A helical minibinder and its variants against an archaeal ArsR family regulator

The target is an ArsR family transcriptional regulator from Archaea, or possibly one domain of it: MKNEVKILKALADETRIKIIQCLLEGEKCACSIVPNVNRAQPTVSQHLRILEEAGVLESRRVGTNIWYKIKSKKAKQIMEILDITKIKSKTKC

The starting design is a minibinder of 84 residues: MSYQEYIEVSMGHLLVILYLMEDPEYSDEEVLRAKRAAHADSLRMYRYYKRNARNAQIHHYVRVFRRLARLARAAIRRIRRRMA

The site joins the target's N-terminal region, from Met1 to Ile17, with a later helix and its exit loop, from Lys74 to Ile84. It offers nonpolar side chains such as Leu8, Ile78, Ile81 and Leu82, along with the acidic Glu4, Glu14 and Asp83. The binder's first helix lies across both regions, and its third helix meets target residues Glu80 to Asp83. All structures here, and all verdicts on whether binding rises, falls or holds steady, come from computation rather than measurement. Each variant is built on and compared with the baseline, the best design so far.

The first variant, Y3Q, replaces binder Tyr3, which rests against target Glu14. It is predicted to weaken binding greatly. The glutamine still meets that glutamate, but an amide probably offers a poorer packing surface than an aromatic ring. Far along the helix, binder Leu15, Leu20 and Asp23 also lose touch with target Met1.

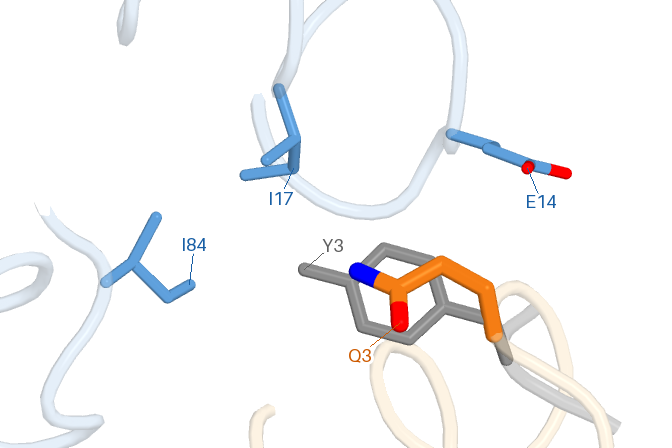
Y3Q near target Glu14, Ile17 and Ile84, with the old side chain in gray, the new one in orange and target residues in blue. In every panel, a dashed line is a polar contact in that particular model; some don't hold up in repeat predictions, and the text doesn't count them.

In the third helix, H60I changes a histidine that lies against target Asp83 and hydrogen bonds to the backbone of target Leu82 and Asp83. The variant underperforms in silico. Isoleucine only grazes these residues, and its inability to make side-chain hydrogen bonds is the likely cost. A new bond from binder Tyr6 to the backbone of target Leu82 appears not to compensate.

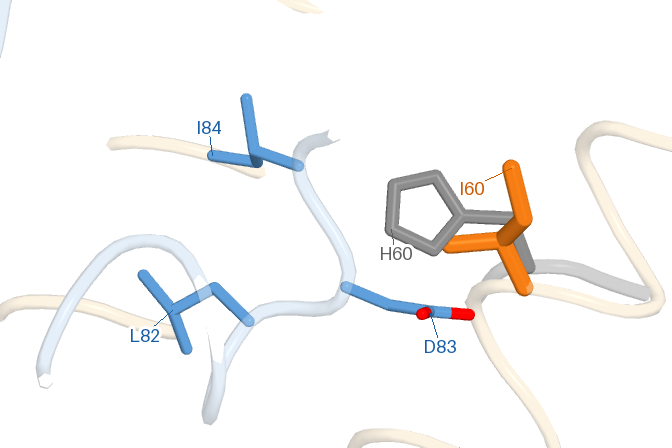
H60I with target Leu82, Asp83 and Ile84.

Y19N and L68V come together. Binder Tyr19 leans on target Glu4 and Leu8, while binder Leu68 just brushes target Ile81. The pair is strongly disfavored by the calculation. No reliable arrangement of the complex emerges, so new contacts cannot be described. Loss of the ring is a plausible cause, although the changes are not separated.

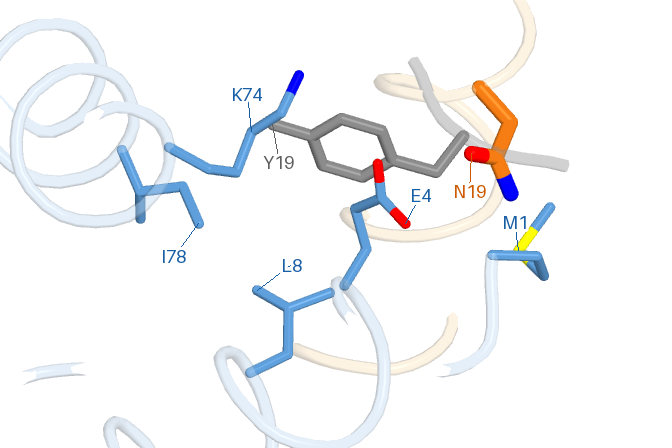
Y19N with target Met1, Glu4, Leu8, Lys74 and Ile78.

I7L exchanges isomers in the first helix, where binder Ile7 touches target Ala12, Glu14 and Ile17. This variant outperforms the baseline in silico. Leucine contacts target Asp13, Glu14 and Ile17, and moving the branch point away from the backbone may suit both this surface and the binder's helix. I7L is carried forward.

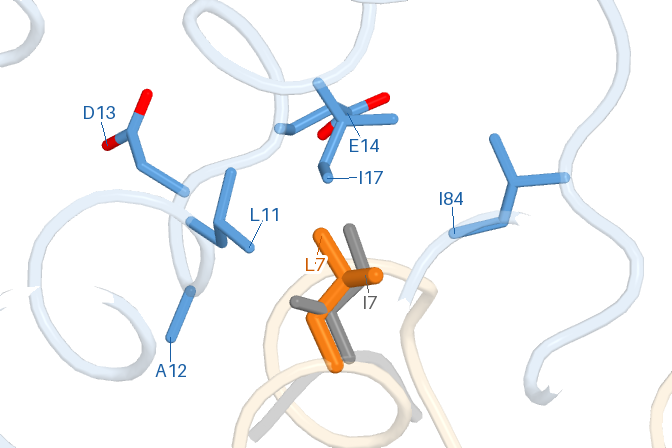
I7L among target residues including Ala12, Asp13, Glu14 and Ile17.

I58E puts a charge in place of binder Ile58, a third-helix residue with no persistent target contact. The change is computed to be favorable and joins the baseline. Glutamate also stays clear of the target, though binder Leu15 now reaches target Glu4 and binder Tyr19 reaches target Lys74. The benefit is presumably indirect, perhaps through the way the helices settle.

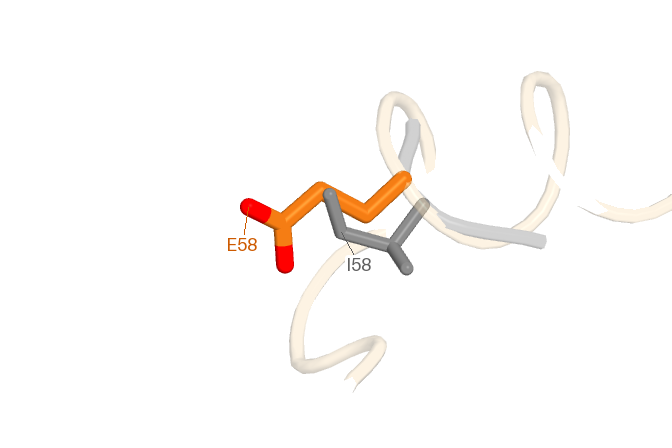
I58E, with no target residue near enough to be drawn.

Y6V and V64K alter two neighbors of target Leu82, which binder Tyr6 skims and binder Val64 presses against. By the score, the result is far inferior. The new valine has no stable contact and the lysine still meets the leucine, while binder Arg67 loses its bond to the backbone of target Ile81. A charge against this nonpolar residue is probably costly, but Y6V may contribute.

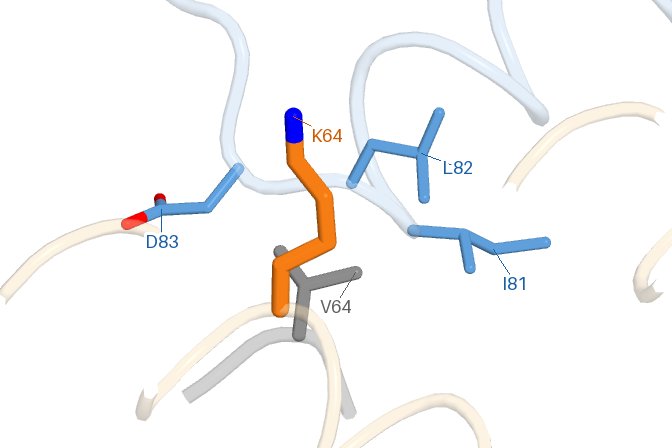
V64K with target Ile81, Leu82 and Asp83.

R67K replaces an arginine that hydrogen bonds to the backbone of target Glu80 and Ile81 and lies along the latter. Predicted binding is about the same, and the baseline stands. Lysine keeps both the bond and the packing at target Ile81, suggesting that the bond to target Glu80 is dispensable.

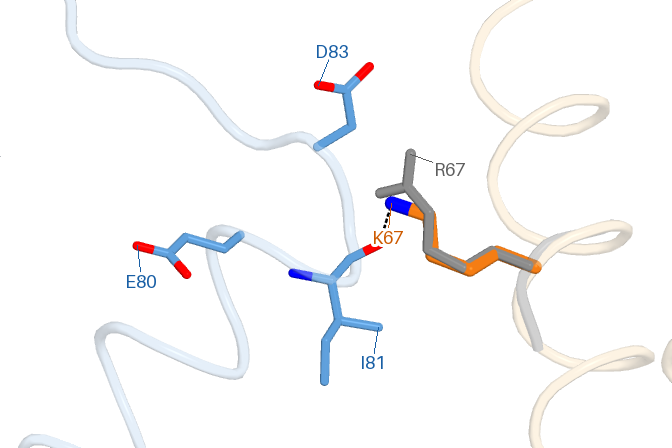
R67K with target Glu80, Ile81 and Asp83.

Y3Q is next paired with E22K. Binder Tyr3 contacts target Glu14, and binder Glu22 sits near the like charge of target Glu4. The calculation disfavors the combination. Glutamine retains the contact, and lysine finds no lasting partner. Any relief of repulsion seems too small to offset the missing ring.

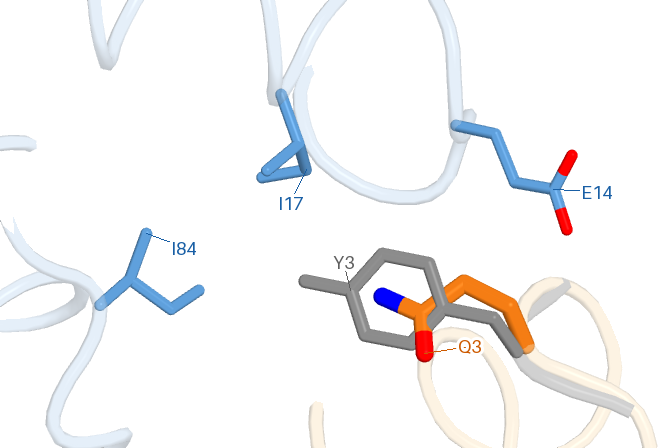
Y3Q with target Glu14, Ile17 and Ile84.

L18I changes a leucine at the fringe of target Ile81, and R67P removes the arginine bonded to the backbone of target Glu80 and Ile81. Together they are predicted to weaken binding. Isoleucine remains marginal, while proline disengages from the target. Proline is the likelier culprit, since it cannot donate a hydrogen bond and tends to distort helices.

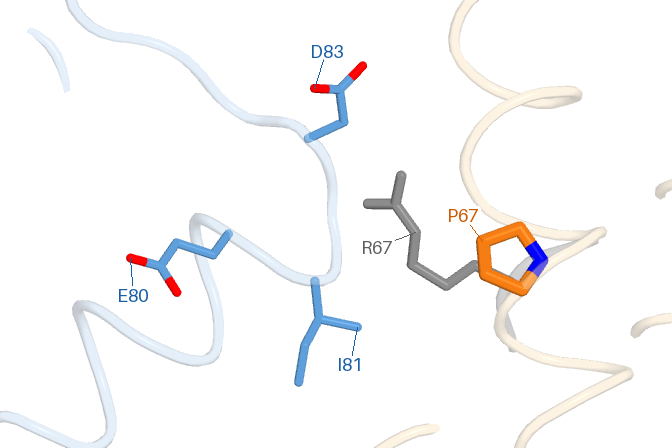
R67P with target Glu80, Ile81 and Asp83.

Y3S with E8F shrinks the tyrosine beside target Glu14 and enlarges binder Glu8, which scarcely reaches target Ala12. This variant is inferior by the score. Serine still touches target Glu14, and phenylalanine settles against target Ala12. A ring added at binder position 8 apparently does not make up for one removed at position 3.

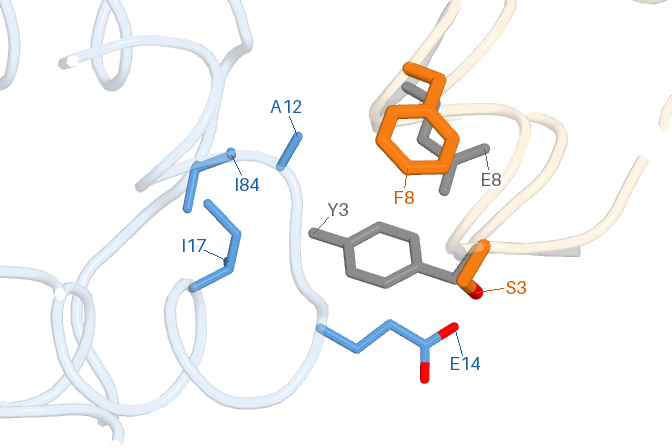
Y3S and E8F with target Ala12, Glu14, Ile17 and Ile84.

E8D shortens the same peripheral glutamate, while M11H replaces a methionine nestled among target Leu8, Leu11, Ala12, Ile78 and Leu82. The pair is computed to be unfavorable. Aspartate stays peripheral. Histidine bonds to the backbone of target Leu8 but loses target Ile78, and a polar ring probably suits this hydrophobic pocket poorly.

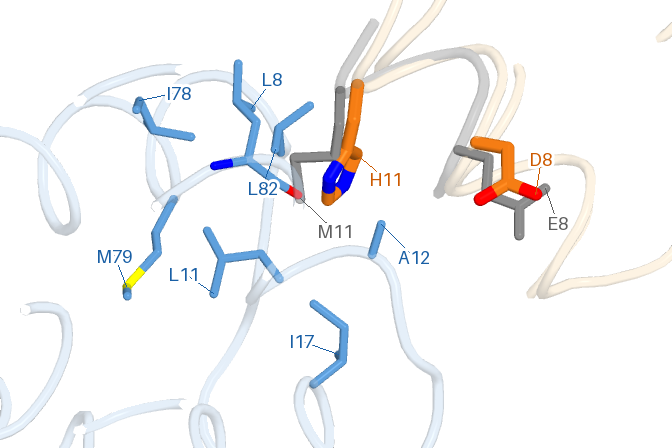
M11H and E8D with target residues including Leu8, Leu11, Ala12, Ile78 and Leu82.

V9I adds a carbon to binder Val9, which has no regular contact with the target. The calculation finds little difference, and valine is retained. Isoleucine likewise stays out of the interface, which probably explains the indifference.

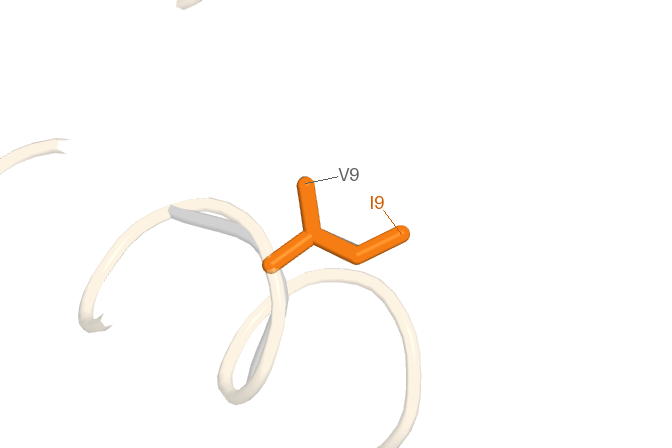
V9I, with no target residue close enough to appear.

M11F places a nonpolar ring where binder Met11 bridges the target's two regions, from Leu8, Leu11 and Ala12 to Ile78 and Leu82. It underperforms by a wide margin in silico. Phenylalanine keeps all these partners and adds target Ile17, yet binder Leu15, Tyr19 and Asp23 lose contact with target Glu4, Lys74 and Met1, respectively. The rigid ring may fit only by shifting the rest of the helix.

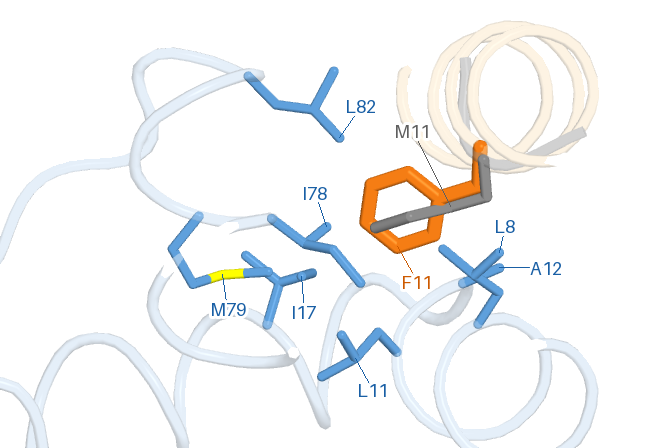
M11F amid target residues including Leu8, Leu11, Ile17, Ile78 and Leu82.

M11I and Y19K change both the pocket methionine and the tyrosine that, in this baseline, touches target Met1, Glu4, Leu8 and Lys74. Binding is predicted to weaken. Isoleucine falls short of target Ile78, and lysine trades the tyrosine's partners for target Val5. Either loss of packing could be responsible.

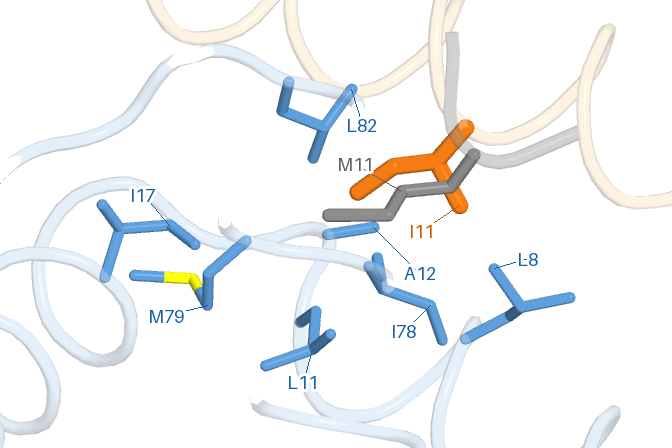
M11I with target residues including Leu8, Leu11, Ala12, Ile78 and Leu82.

E8W accompanies H60I. Binder Glu8 is at the edge of target Ala12, and binder His60 now bonds to the backbone of target Leu82 while touching target Asp83. The variant is disfavored by the calculation. Neither new side chain makes more than glancing contact. Since H60I alone also underperforms, the lost hydrogen bonding is the simplest explanation.

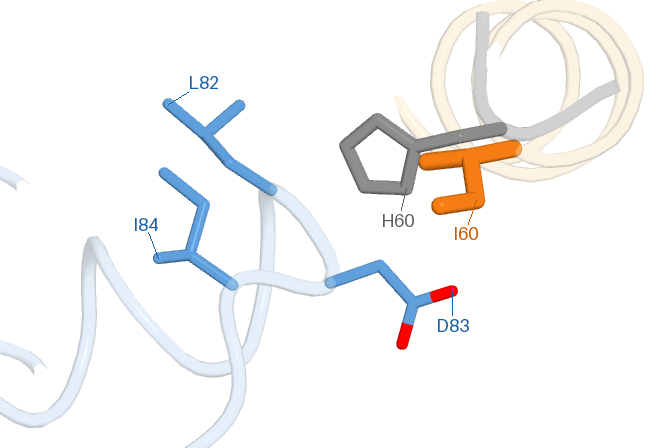
H60I beside target Leu82, Asp83 and Ile84.

Y19H substitutes a smaller ring for the tyrosine spanning target Met1, Glu4, Leu8 and Lys74. By the score it is inferior to the baseline. Histidine touches target Met1 and Val5 and bonds to the backbone of the former, but gives up the other partners. Broad coverage seems to matter more here than an added hydrogen bond.

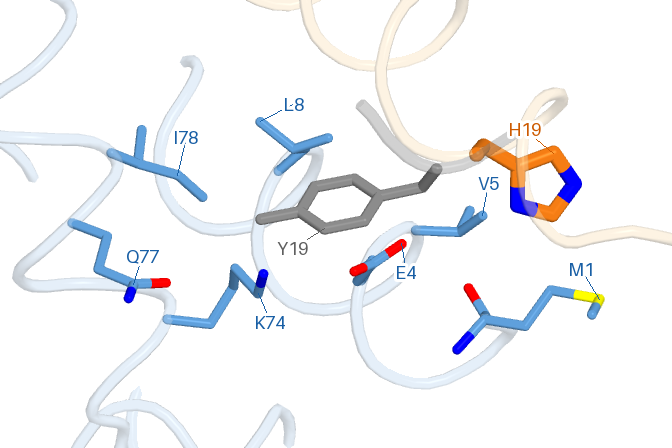
Y19H with target residues including Met1, Glu4, Val5, Leu8 and Lys74.

Y3M and S10L replace the tyrosine against target Glu14 and a serine that hardly reaches target Leu82. In silico, the pair underperforms. Methionine preserves the first contact and leucine firms up the second. The result fits a preference for tyrosine at binder position 3, although the effect of S10L alone is unknown.

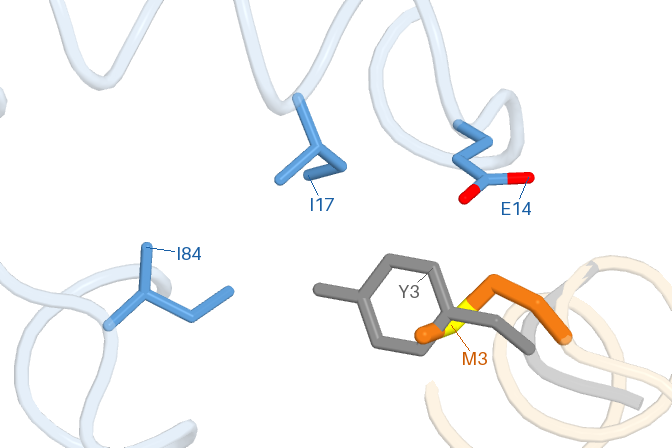
Y3M with target Glu14, Ile17 and Ile84.

Y6F removes the hydroxyl from binder Tyr6, which lightly touches target Leu82, and K35L changes a second-helix lysine with no sustained target contact. The calculation favors this variant, and both changes enter the baseline. Neither new residue steadily engages the target. Binder Ser10 and Leu18, however, close onto target Leu82 and Ile81, respectively, and binder His60 exchanges its packing against target Asp83 for a bond to that residue's backbone. An adjustment of the helical bundle may be responsible, but neither change can be credited alone.

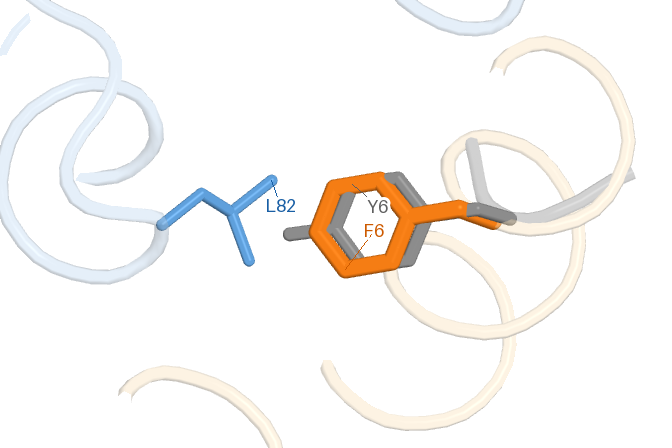
Y6F with target Leu82.

L14I alters a leucine set against target Ile78, Ile81 and Leu82, while R67N replaces the arginine bonded to the backbone of target Glu80 and Ile81. The pair is computed to be roughly neutral and is not carried forward. Isoleucine keeps the leucine's partners and adds target Leu8, and asparagine retains the bond to target Ile81. The important interactions probably survive, though opposing effects could also cancel.

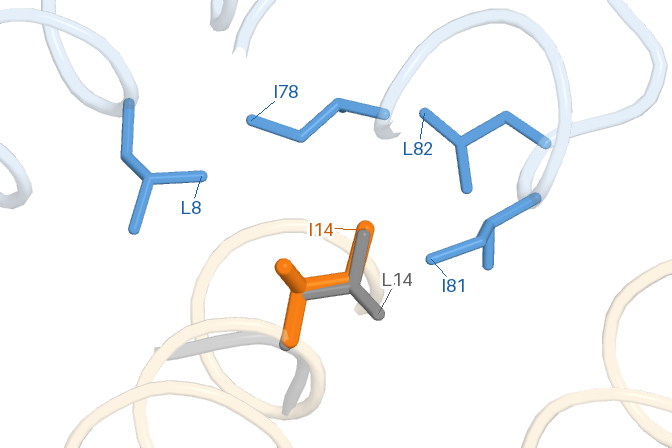
L14I with target Leu8, Ile78, Ile81 and Leu82.

The best design overall carries Y6F, I7L, K35L and I58E. It is far superior to the start by the score, and its interface is predicted with confidence. Its sequence is: MSYQEFLEVSMGHLLVILYLMEDPEYSDEEVLRALRAAHADSLRMYRYYKRNARNAQEHHYVRVFRRLARLARAAIRRIRRRMA

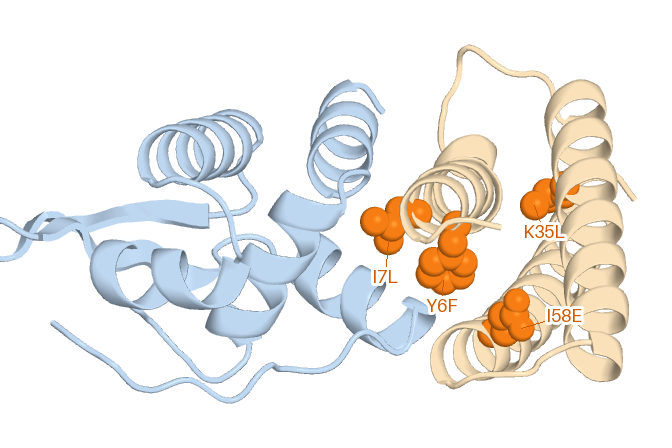
The whole final complex, with the target in pale blue, the binder in pale orange and side chains that differ from the start as orange spheres.

The predictions favor a binder whose first helix lays well-fitted nonpolar side chains across both regions of the site. Binder Met11 occupies the pocket between target Leu8 and Leu82, where a long, flexible chain appears preferable to a ring or a branch. Leucine is favored over isoleucine at binder position 7, near target Ile17, whereas position 14 seems to accept either. Binder Leu15 covers target Met1, Val5 and Leu8. Toward the ends of the helix, tyrosine is preferred at position 3, against target Glu14, and at position 19, over target Glu4 and Leu8.

Around this core, the predictions favor hydrogen bonds to the target's exposed backbone: histidine at binder position 60 for target Leu82 and Asp83, and a donor such as arginine or lysine at position 67 for target Ile81. The modelled bonds from binder Gln4 to the backbone of target Ala12 and Glu14, and the salt bridge from binder Arg63 to target Asp83, are retained but untested. Positions outside the interface, such as binder 58, can also improve predicted binding. The calculations argue against replacing binder Tyr3, Met11, Tyr19 or His60 with the residues tried and, on the less certain evidence of paired changes, against lysine at position 64 or proline at position 67.